Mutations in a minibinder against an EfeO-type cupredoxin-like domain

The starting design is a 67-residue minibinder modelled with one of its β-strands paired along an exposed strand of the target, an EfeO-type cupredoxin-like domain-containing protein from Actinomycetota. All structures and effects described here are computed, not measured, and come from comparing predicted interfaces.

Target sequence: MIPSEDTVEKGKVTFNVSNKGPEDDHELVVIKTDLSPVDLPTNPNGSVNEEGQGIEAIGEIAEFPPGEERTQAFDLESGSYVLICNVYDEAEKESHYQEGMRVSLTVE

Starting design: QTIEEVKEELKKEYGLDLPDKPGEYESKENADVYFYVENGYLITLVKTKDGIEVFMIKVKELVEINQ

Folding the sequences together gives this model.
Amino acid sequence: MIPSEDTVEKGKVTFNVSNKGPEDDHELVVIKTDLSPVDLPTNPNGSVNEEGQGIEAIGEIAEFPPGEERTQAFDLESGSYVLICNVYDEAEKESHYQEGMRVSLTVE
Amino acid sequence: QTIEEVKEELKKEYGLDLPDKPGEYESKENADVYFYVENGYLITLVKTKDGIEVFMIKVKELVEINQ
Repeated sequence: MIPSEDTVEKGKVTFNVSNKGPEDDHELVVIKTDLSPVDLPTNPNGSVNEEGQGIEAIGEIAEFPPGEERTQAFDLESGSYVLICNVYDEAEKESHYQEGMRVSLTVE
Repeated sequence: QTIEEVKEELKKEYGLDLPDKPGEYESKENADVYFYVENGYLITLVKTKDGIEVFMIKVKELVEINQ
């Protein structure tokens, strides 16, 4: 049986995040939640309300531009997580979360 | 730039062979989302009117098990 590639062990987990662009800044927000990635509580503009019910924002890698990478470690307990970009594009009136920048991660 | 061209770039730079359409979720009028899990990468491609946004997360754990 081959383990899932979206599962990591609990403890210090390092994220290397690449924004390959071409145009938007992105961030990474690490959210502990049992909710589906599509069901996170949102603000009126469609971004995730990081203080909303059913989630716990563990930390974030601050917004950075195309062509750059960031690396940051977080101490993660066992559980279900959702990783998002929570940038809101003011010019286009678009939430990156609503555009689909959300993915589940299981920590064991 | 097309989704297939992005896939070829990721194969060239990272050795990733992304499947055709395993993770197409939802679309807005001008956007499609493709999600892949490959070789420890979580990869999101968002097709927008201005191009394809590419966001990649490599997850690496530092194993210190204090039990």

In strand 4 of the binder, V54, M56, K58 and K60 form backbone hydrogen bonds along the target from T14 to G21. Between them, F55, I57 and V59 pack against a largely hydrophobic surface that includes target F15, V17, L28, L83 and M101. Binder strands 2 and 3 cover target E99, G100 and V103, while helix 1 meets target K20. Each mutant is made from the current lead, initially this design, and compared with it.

For V33R with I57L, predicted binding is sharply down. Binder V33 in strand 2 originally rests on target G100, and I57 on target F15, V17, L28 and L83. The mutant has no reliable pose. Either the long, charged arginine or the differently branched leucine could be responsible.

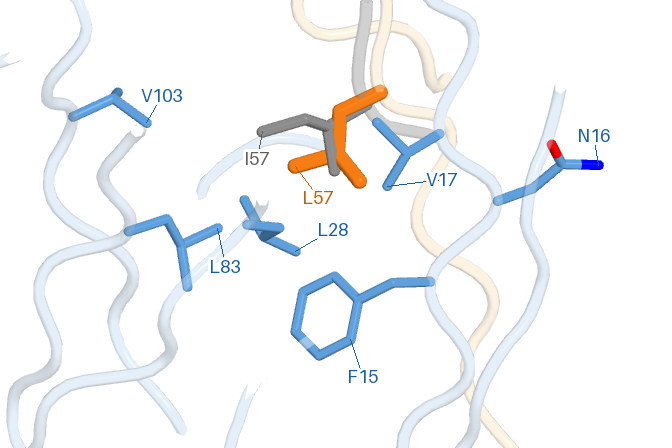
I57L beside target F15, V17, L28 and L83, with the old side chain in gray, the new one in orange and target residues in blue. Dashes in these pictures mark polar contacts in a single prediction; only those that persist from model to model count as bonds in the text.

The sequence containing I57F is predicted to bind much more loosely. The model cannot place it with confidence. Phenylalanine keeps the position hydrophobic, so the likely difficulty is shape: a rigid ring may not fit where the compact, β-branched isoleucine does.

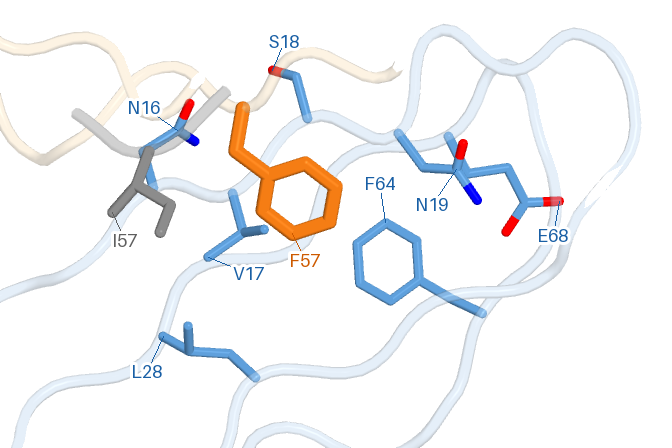
I57F overlaid on the starting pose, near target V17, L28 and F64.

Introducing E38N and M56N gives a large decline in predicted binding. Binder E38 in strand 2 has no stable target contact, whereas M56 pairs with target S18 and packs against target K20. A short polar residue with low strand propensity may weaken this pairing, although the pose becomes uncertain and the mutations cannot be separated.

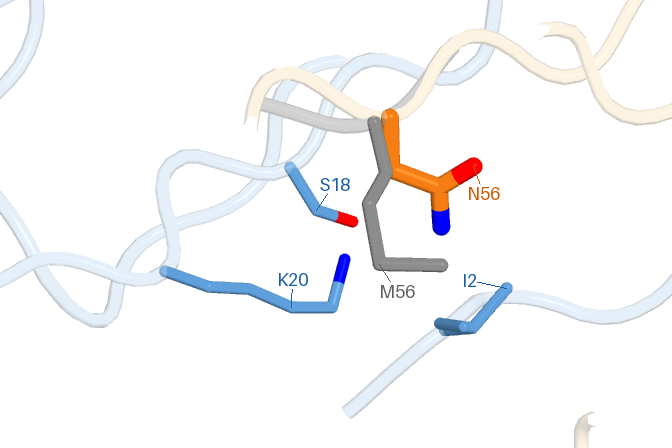
M56N with target I2, S18 and K20.

With L42A and E53V, the prediction is a steep drop in binding. Alanine shortens the strand 3 side chain that covers target V103. Valine cannot reproduce the hydrogen bonds from binder E53 to target H26 and the backbone of target E23. No dependable pose remains to show which loss matters more.

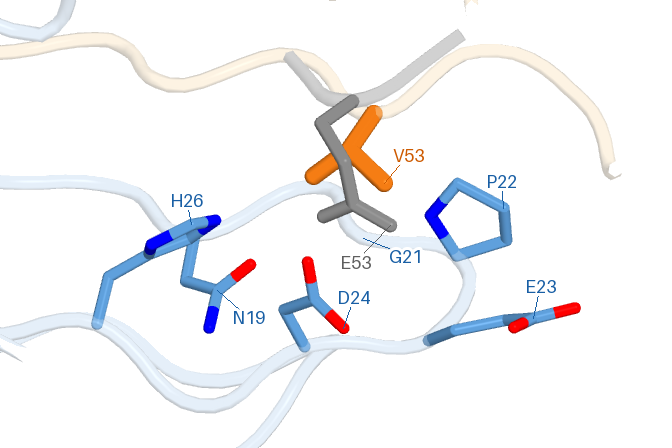
E53V overlaid on the starting pose, near target E23, D24 and H26.

The mutant carrying E53R and K58A is expected to bind far more weakly. Arginine might seem suited to the nearby target D24, but it lacks the carboxylate that can accept hydrogen bonds. Alanine retains the backbone through which binder K58 pairs with target N16, though it favors strands less. The complex is too uncertain to test either explanation.

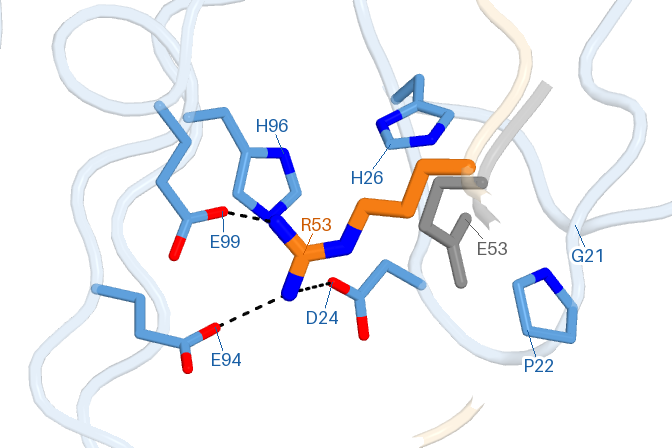
E53R near target D24, H26, E94 and E99.

Combining E26P and V54E lowers predicted binding. Binder E26 in strand 1 only grazes target R102, while V54 pairs with target K20 and G21 and packs on K20. No clear pose emerges. Proline may disturb the binder's own sheet, and glutamate gives up a strand-favoring hydrophobic side chain.

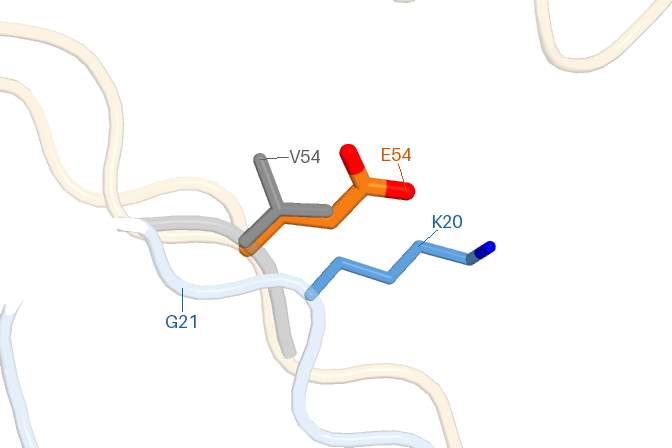
V54E beside target K20 and G21.

For F35I with K60N, predicted binding is up, and this mutant becomes the current lead. In strand 2, I35 only brushes target R102 and V103, where phenylalanine packed on V103. N60 preserves the backbone pairing with target T14. Elsewhere, binder K28 gains a hydrogen bond to the backbone of target Q98, while approaching the like-charged target R102. A small adjustment of the sheet may account for the gain, but neither mutation is isolated.

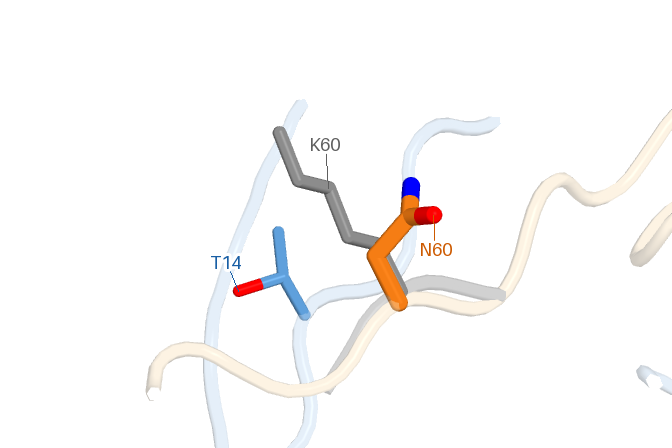
K60N beside target T14.

The sequence containing I52Q and L62V binds much more loosely in the prediction. Binder I52 in strand 4 lies at the margin of target G21 and P22, and loop residue L62 pairs with the backbone of target K12. The mutations thus flank the paired segment and could loosen either end, but the model gives no trustworthy pose.

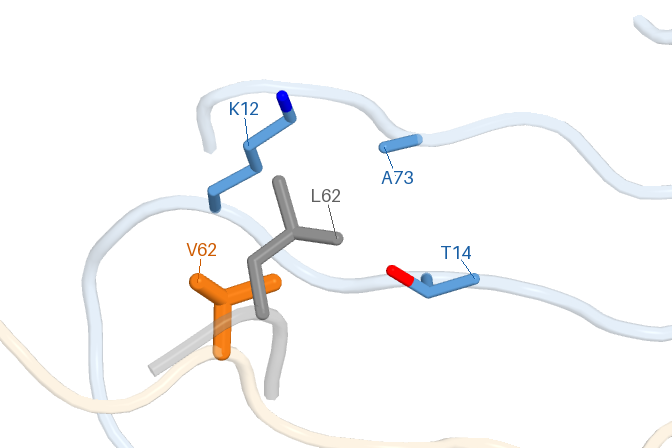
L62V near target K12, T14 and A73.

Introducing M56A brings a decline in computed binding. The backbone pairing with target S18 survives, but packing on target K20 is lost, as is the hydrogen bond from binder K28 to target Q98. New contacts from binder Y14 and F55 to target S18 do not compensate. A larger side chain may support this stretch of strand better than alanine does.

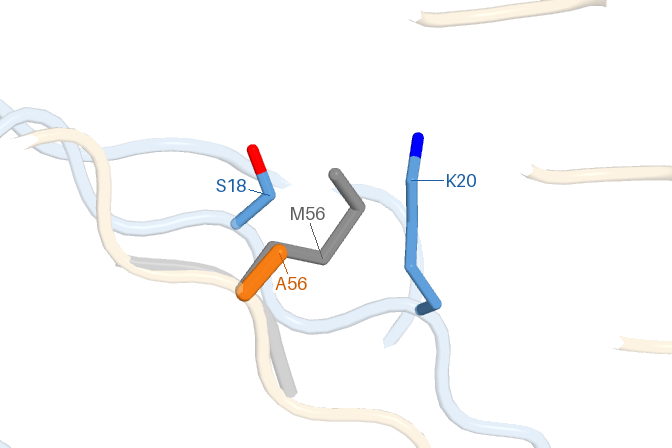
M56A beside target S18 and K20.

With E26R and I52M, modelled binding is down. In the current lead, binder E26 forms a salt bridge with target R102, whereas R26 has no lasting target contact, plausibly through charge repulsion. M52 stays as peripheral as isoleucine. The pose also shifts and binder K28 loses its hydrogen bond to target Q98, so the cause is not clearly local.

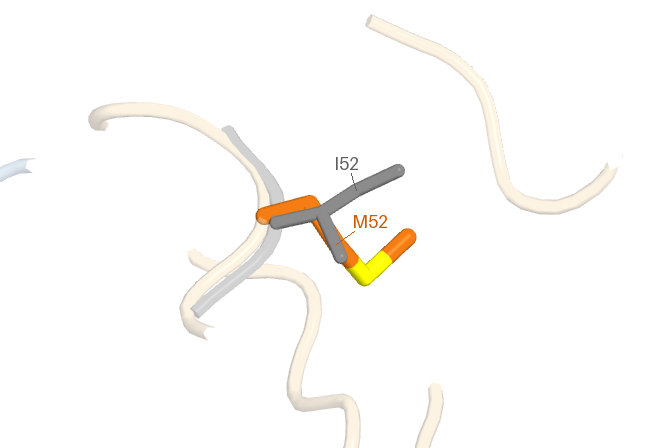
I52M, with no target residue close enough to be drawn.

The mutant carrying E26Y and V33T is predicted to bind much more tightly and becomes the current lead. Threonine keeps the packing of binder V33 on target G100 and adds a hydrogen bond to the backbone of target E99, as suits a similarly shaped residue with a hydroxyl. Y26 trades the salt bridge for light contact with target V38, G100 and R102, so that bridge is dispensable here. Binder A31 and V46 gain packing on target E99, and V46 also on target M101, although binder K49 loses its salt bridge with target E92. The pair appears to seat the sheet more closely against this loop.

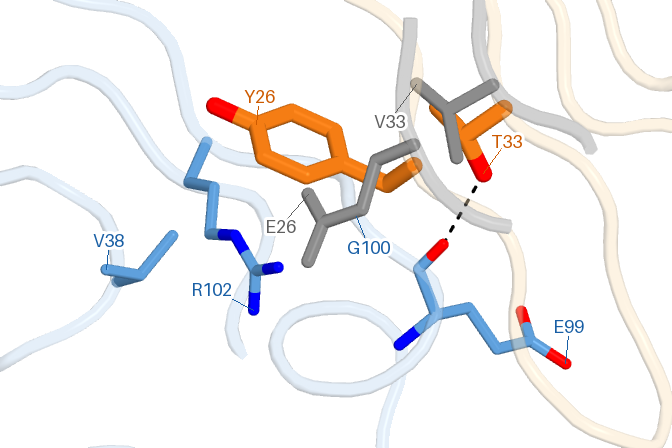
V33T and E26Y with target V38, E99, G100 and R102.

Combining G51K and M56L improves predicted binding, and both are carried forward. Binder G51, at the start of strand 4, has no regular contact, whereas K51 packs on target P22 and E23 and forms a salt bridge with target D24. Lysine is a natural complement to this acidic loop, though its contribution is not tested alone. L56 retains the pairing with target S18 without packing on target K20, which suggests that lost K20 contact does not by itself explain M56A.

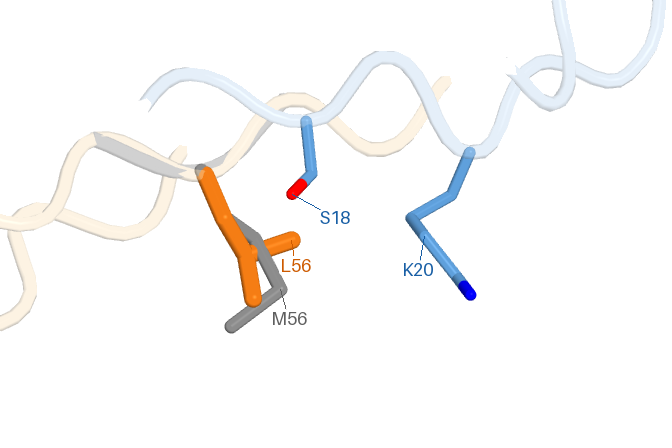
M56L beside target S18 and K20.

For D50K, predicted binding is sharply down. Binder D50 sits in a loop with no persistent target contact, and K50 merely skims target E92, while binder L56 gains packing on target K20. These contacts do not explain the loss. Aspartate may stabilize the turn, or a lysine between binder K49 and K51 may concentrate too much positive charge.

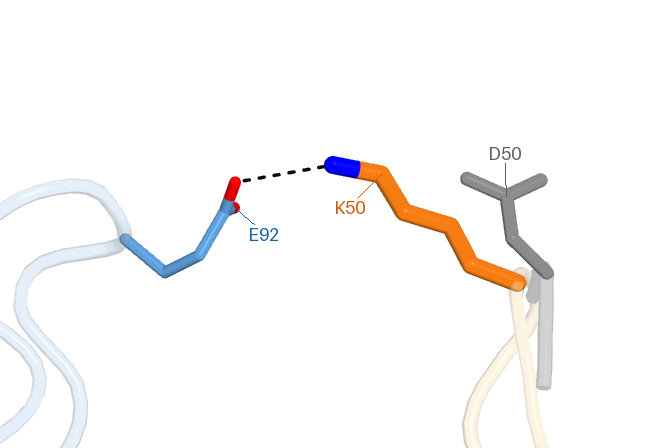
D50K near target E92.

The sequence containing I57Y is expected to bind far more loosely. Tyrosine keeps the contacts with target V17, L28 and L83 and also reaches target V103, but binder T44 loses its packing on target M101. Together with I57F, this suggests that an aromatic ring crowds the site and may push the neighboring sheet away.

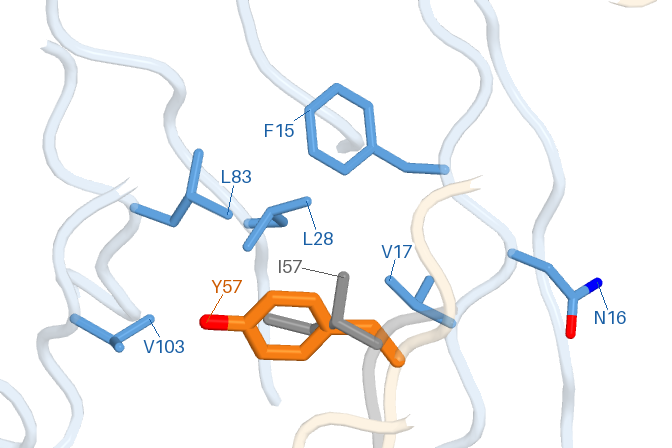
I57Y among target F15, V17, L28, L83 and V103.

Introducing K28D and F55L reduces predicted binding. Binder K28 in strand 1 packs on target Q98, which the shorter aspartate scarcely reaches. L55 keeps contact with target V17, N19, H26 and M101 but loses target S18 and F64. Both mutations thin the interface, and either could contribute.

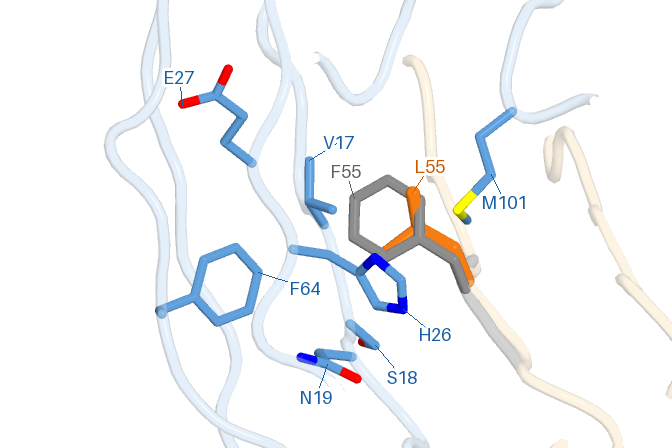
F55L among target V17, S18, N19, H26, F64 and M101.

With D50K and F55L, computed binding falls steeply. Neither residue at binder position 50 holds a target contact, and L55 again loses target S18 and F64. Because D50K alone causes a large predicted decline, this mutant says little about the separate cost of leucine.

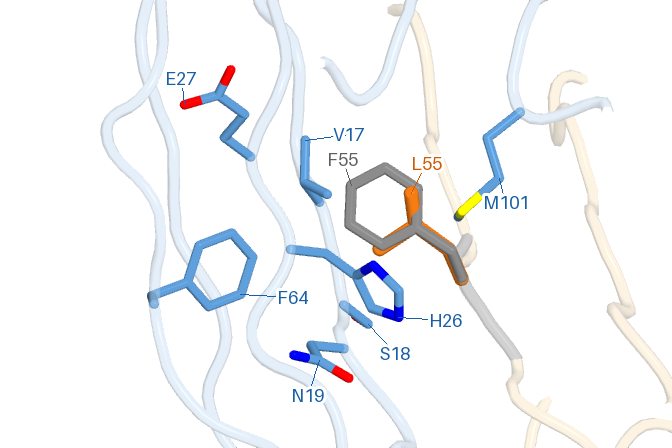
F55L in the mutant also carrying D50K, with target V17, S18, H26 and F64.

The mutant carrying E61G is predicted to bind more tightly and becomes the current lead. Binder E61, in the loop after strand 4, packs on target V8 and E9 and hydrogen bonds to the E9 backbone, but also brings two negative charges together. G61 makes only glancing contact with target V8 and K12. Binder L62 now pairs with and packs on target E108, and I57 gains target F15 while losing target L28 and L83. Relief of repulsion and a more flexible backbone probably let the loop settle differently.

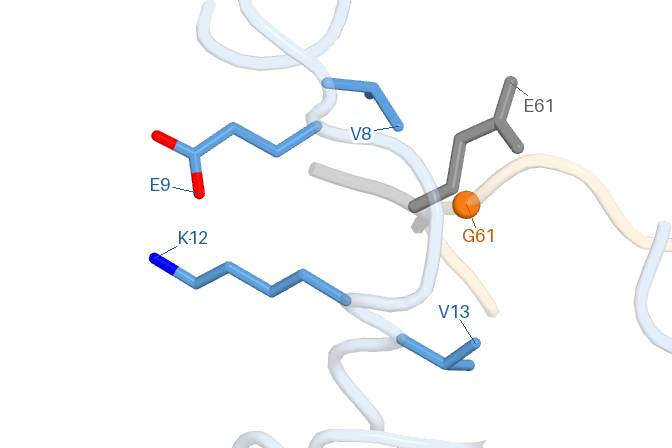
E61G near target V8, E9, K12 and V13.

Combining E24F and V54D produces a large decline in predicted binding. Binder E24 in strand 1 lies at the fringe of target R102 and V103, while V54 anchors the pairing with target K20 and G21. The pose is unresolved. Aspartate is a poor strand former, and the result echoes V54E, though neither acidic substitution is tested alone.

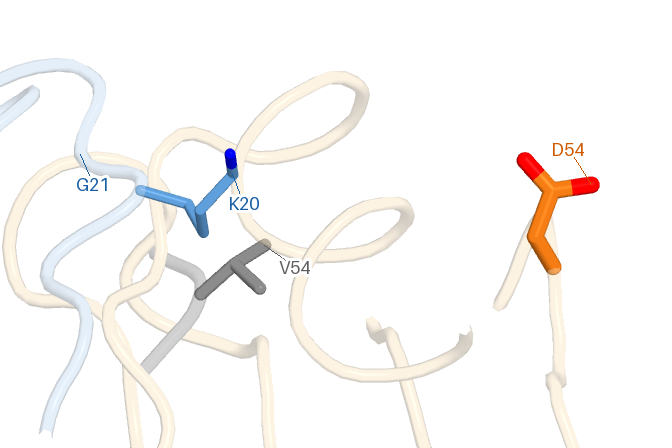
V54D overlaid on the current lead's pose, beside target K20 and G21.

The best design overall carries E26Y, V33T, F35I, G51K, M56L, K60N and E61G. Its interface is modelled with confidence, and its predicted binding is far better than that of the starting design.

Final design: QTIEEVKEELKKEYGLDLPDKPGEYYSKENADTYIYVENGYLITLVKTKDKIEVFLIKVNGLVEINQ

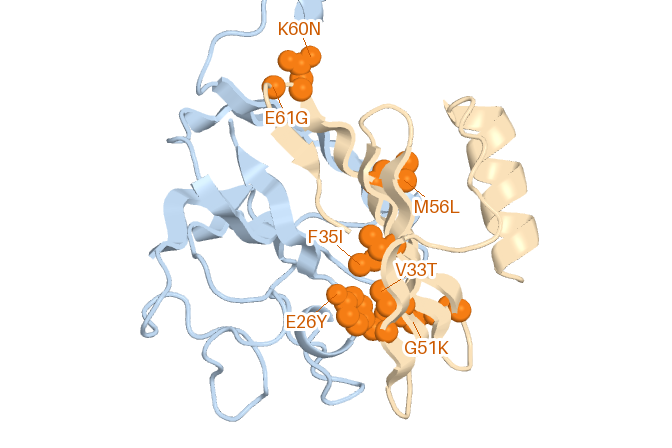
The final complex, with the target in pale blue, the binder in pale orange and side chains that differ from the start as orange spheres.

The predictions favor a binder that pairs with the target's T14 to G21 segment through positions 54, 56, 58 and 60. In the final model, binder E64 and N66 also pair with target T106 and S104, while V63 and I65 pack on target L105. Along strand 4, the favored side chains are a hydrogen-bond acceptor at 53, valine at 54, a broad aromatic at 55, a sizeable hydrophobic residue at 56 and a compact isoleucine at 57. Beside it, the best model places Y26 and the small, hydroxyl-bearing T33 against the target's E99 and G100 loop, L42 on target V103, and lysines at 28 and 51 near target E94 and D24. A flexible, uncharged glycine is preferred at 61.

The clearest changes to avoid, on these predictions, are aromatic rings at 57, alanine at 56 and lysine at 50. Acidic residues at 54, replacements of E53 and leucine at 55 are also disfavored, with less certainty because each appears only alongside another mutation.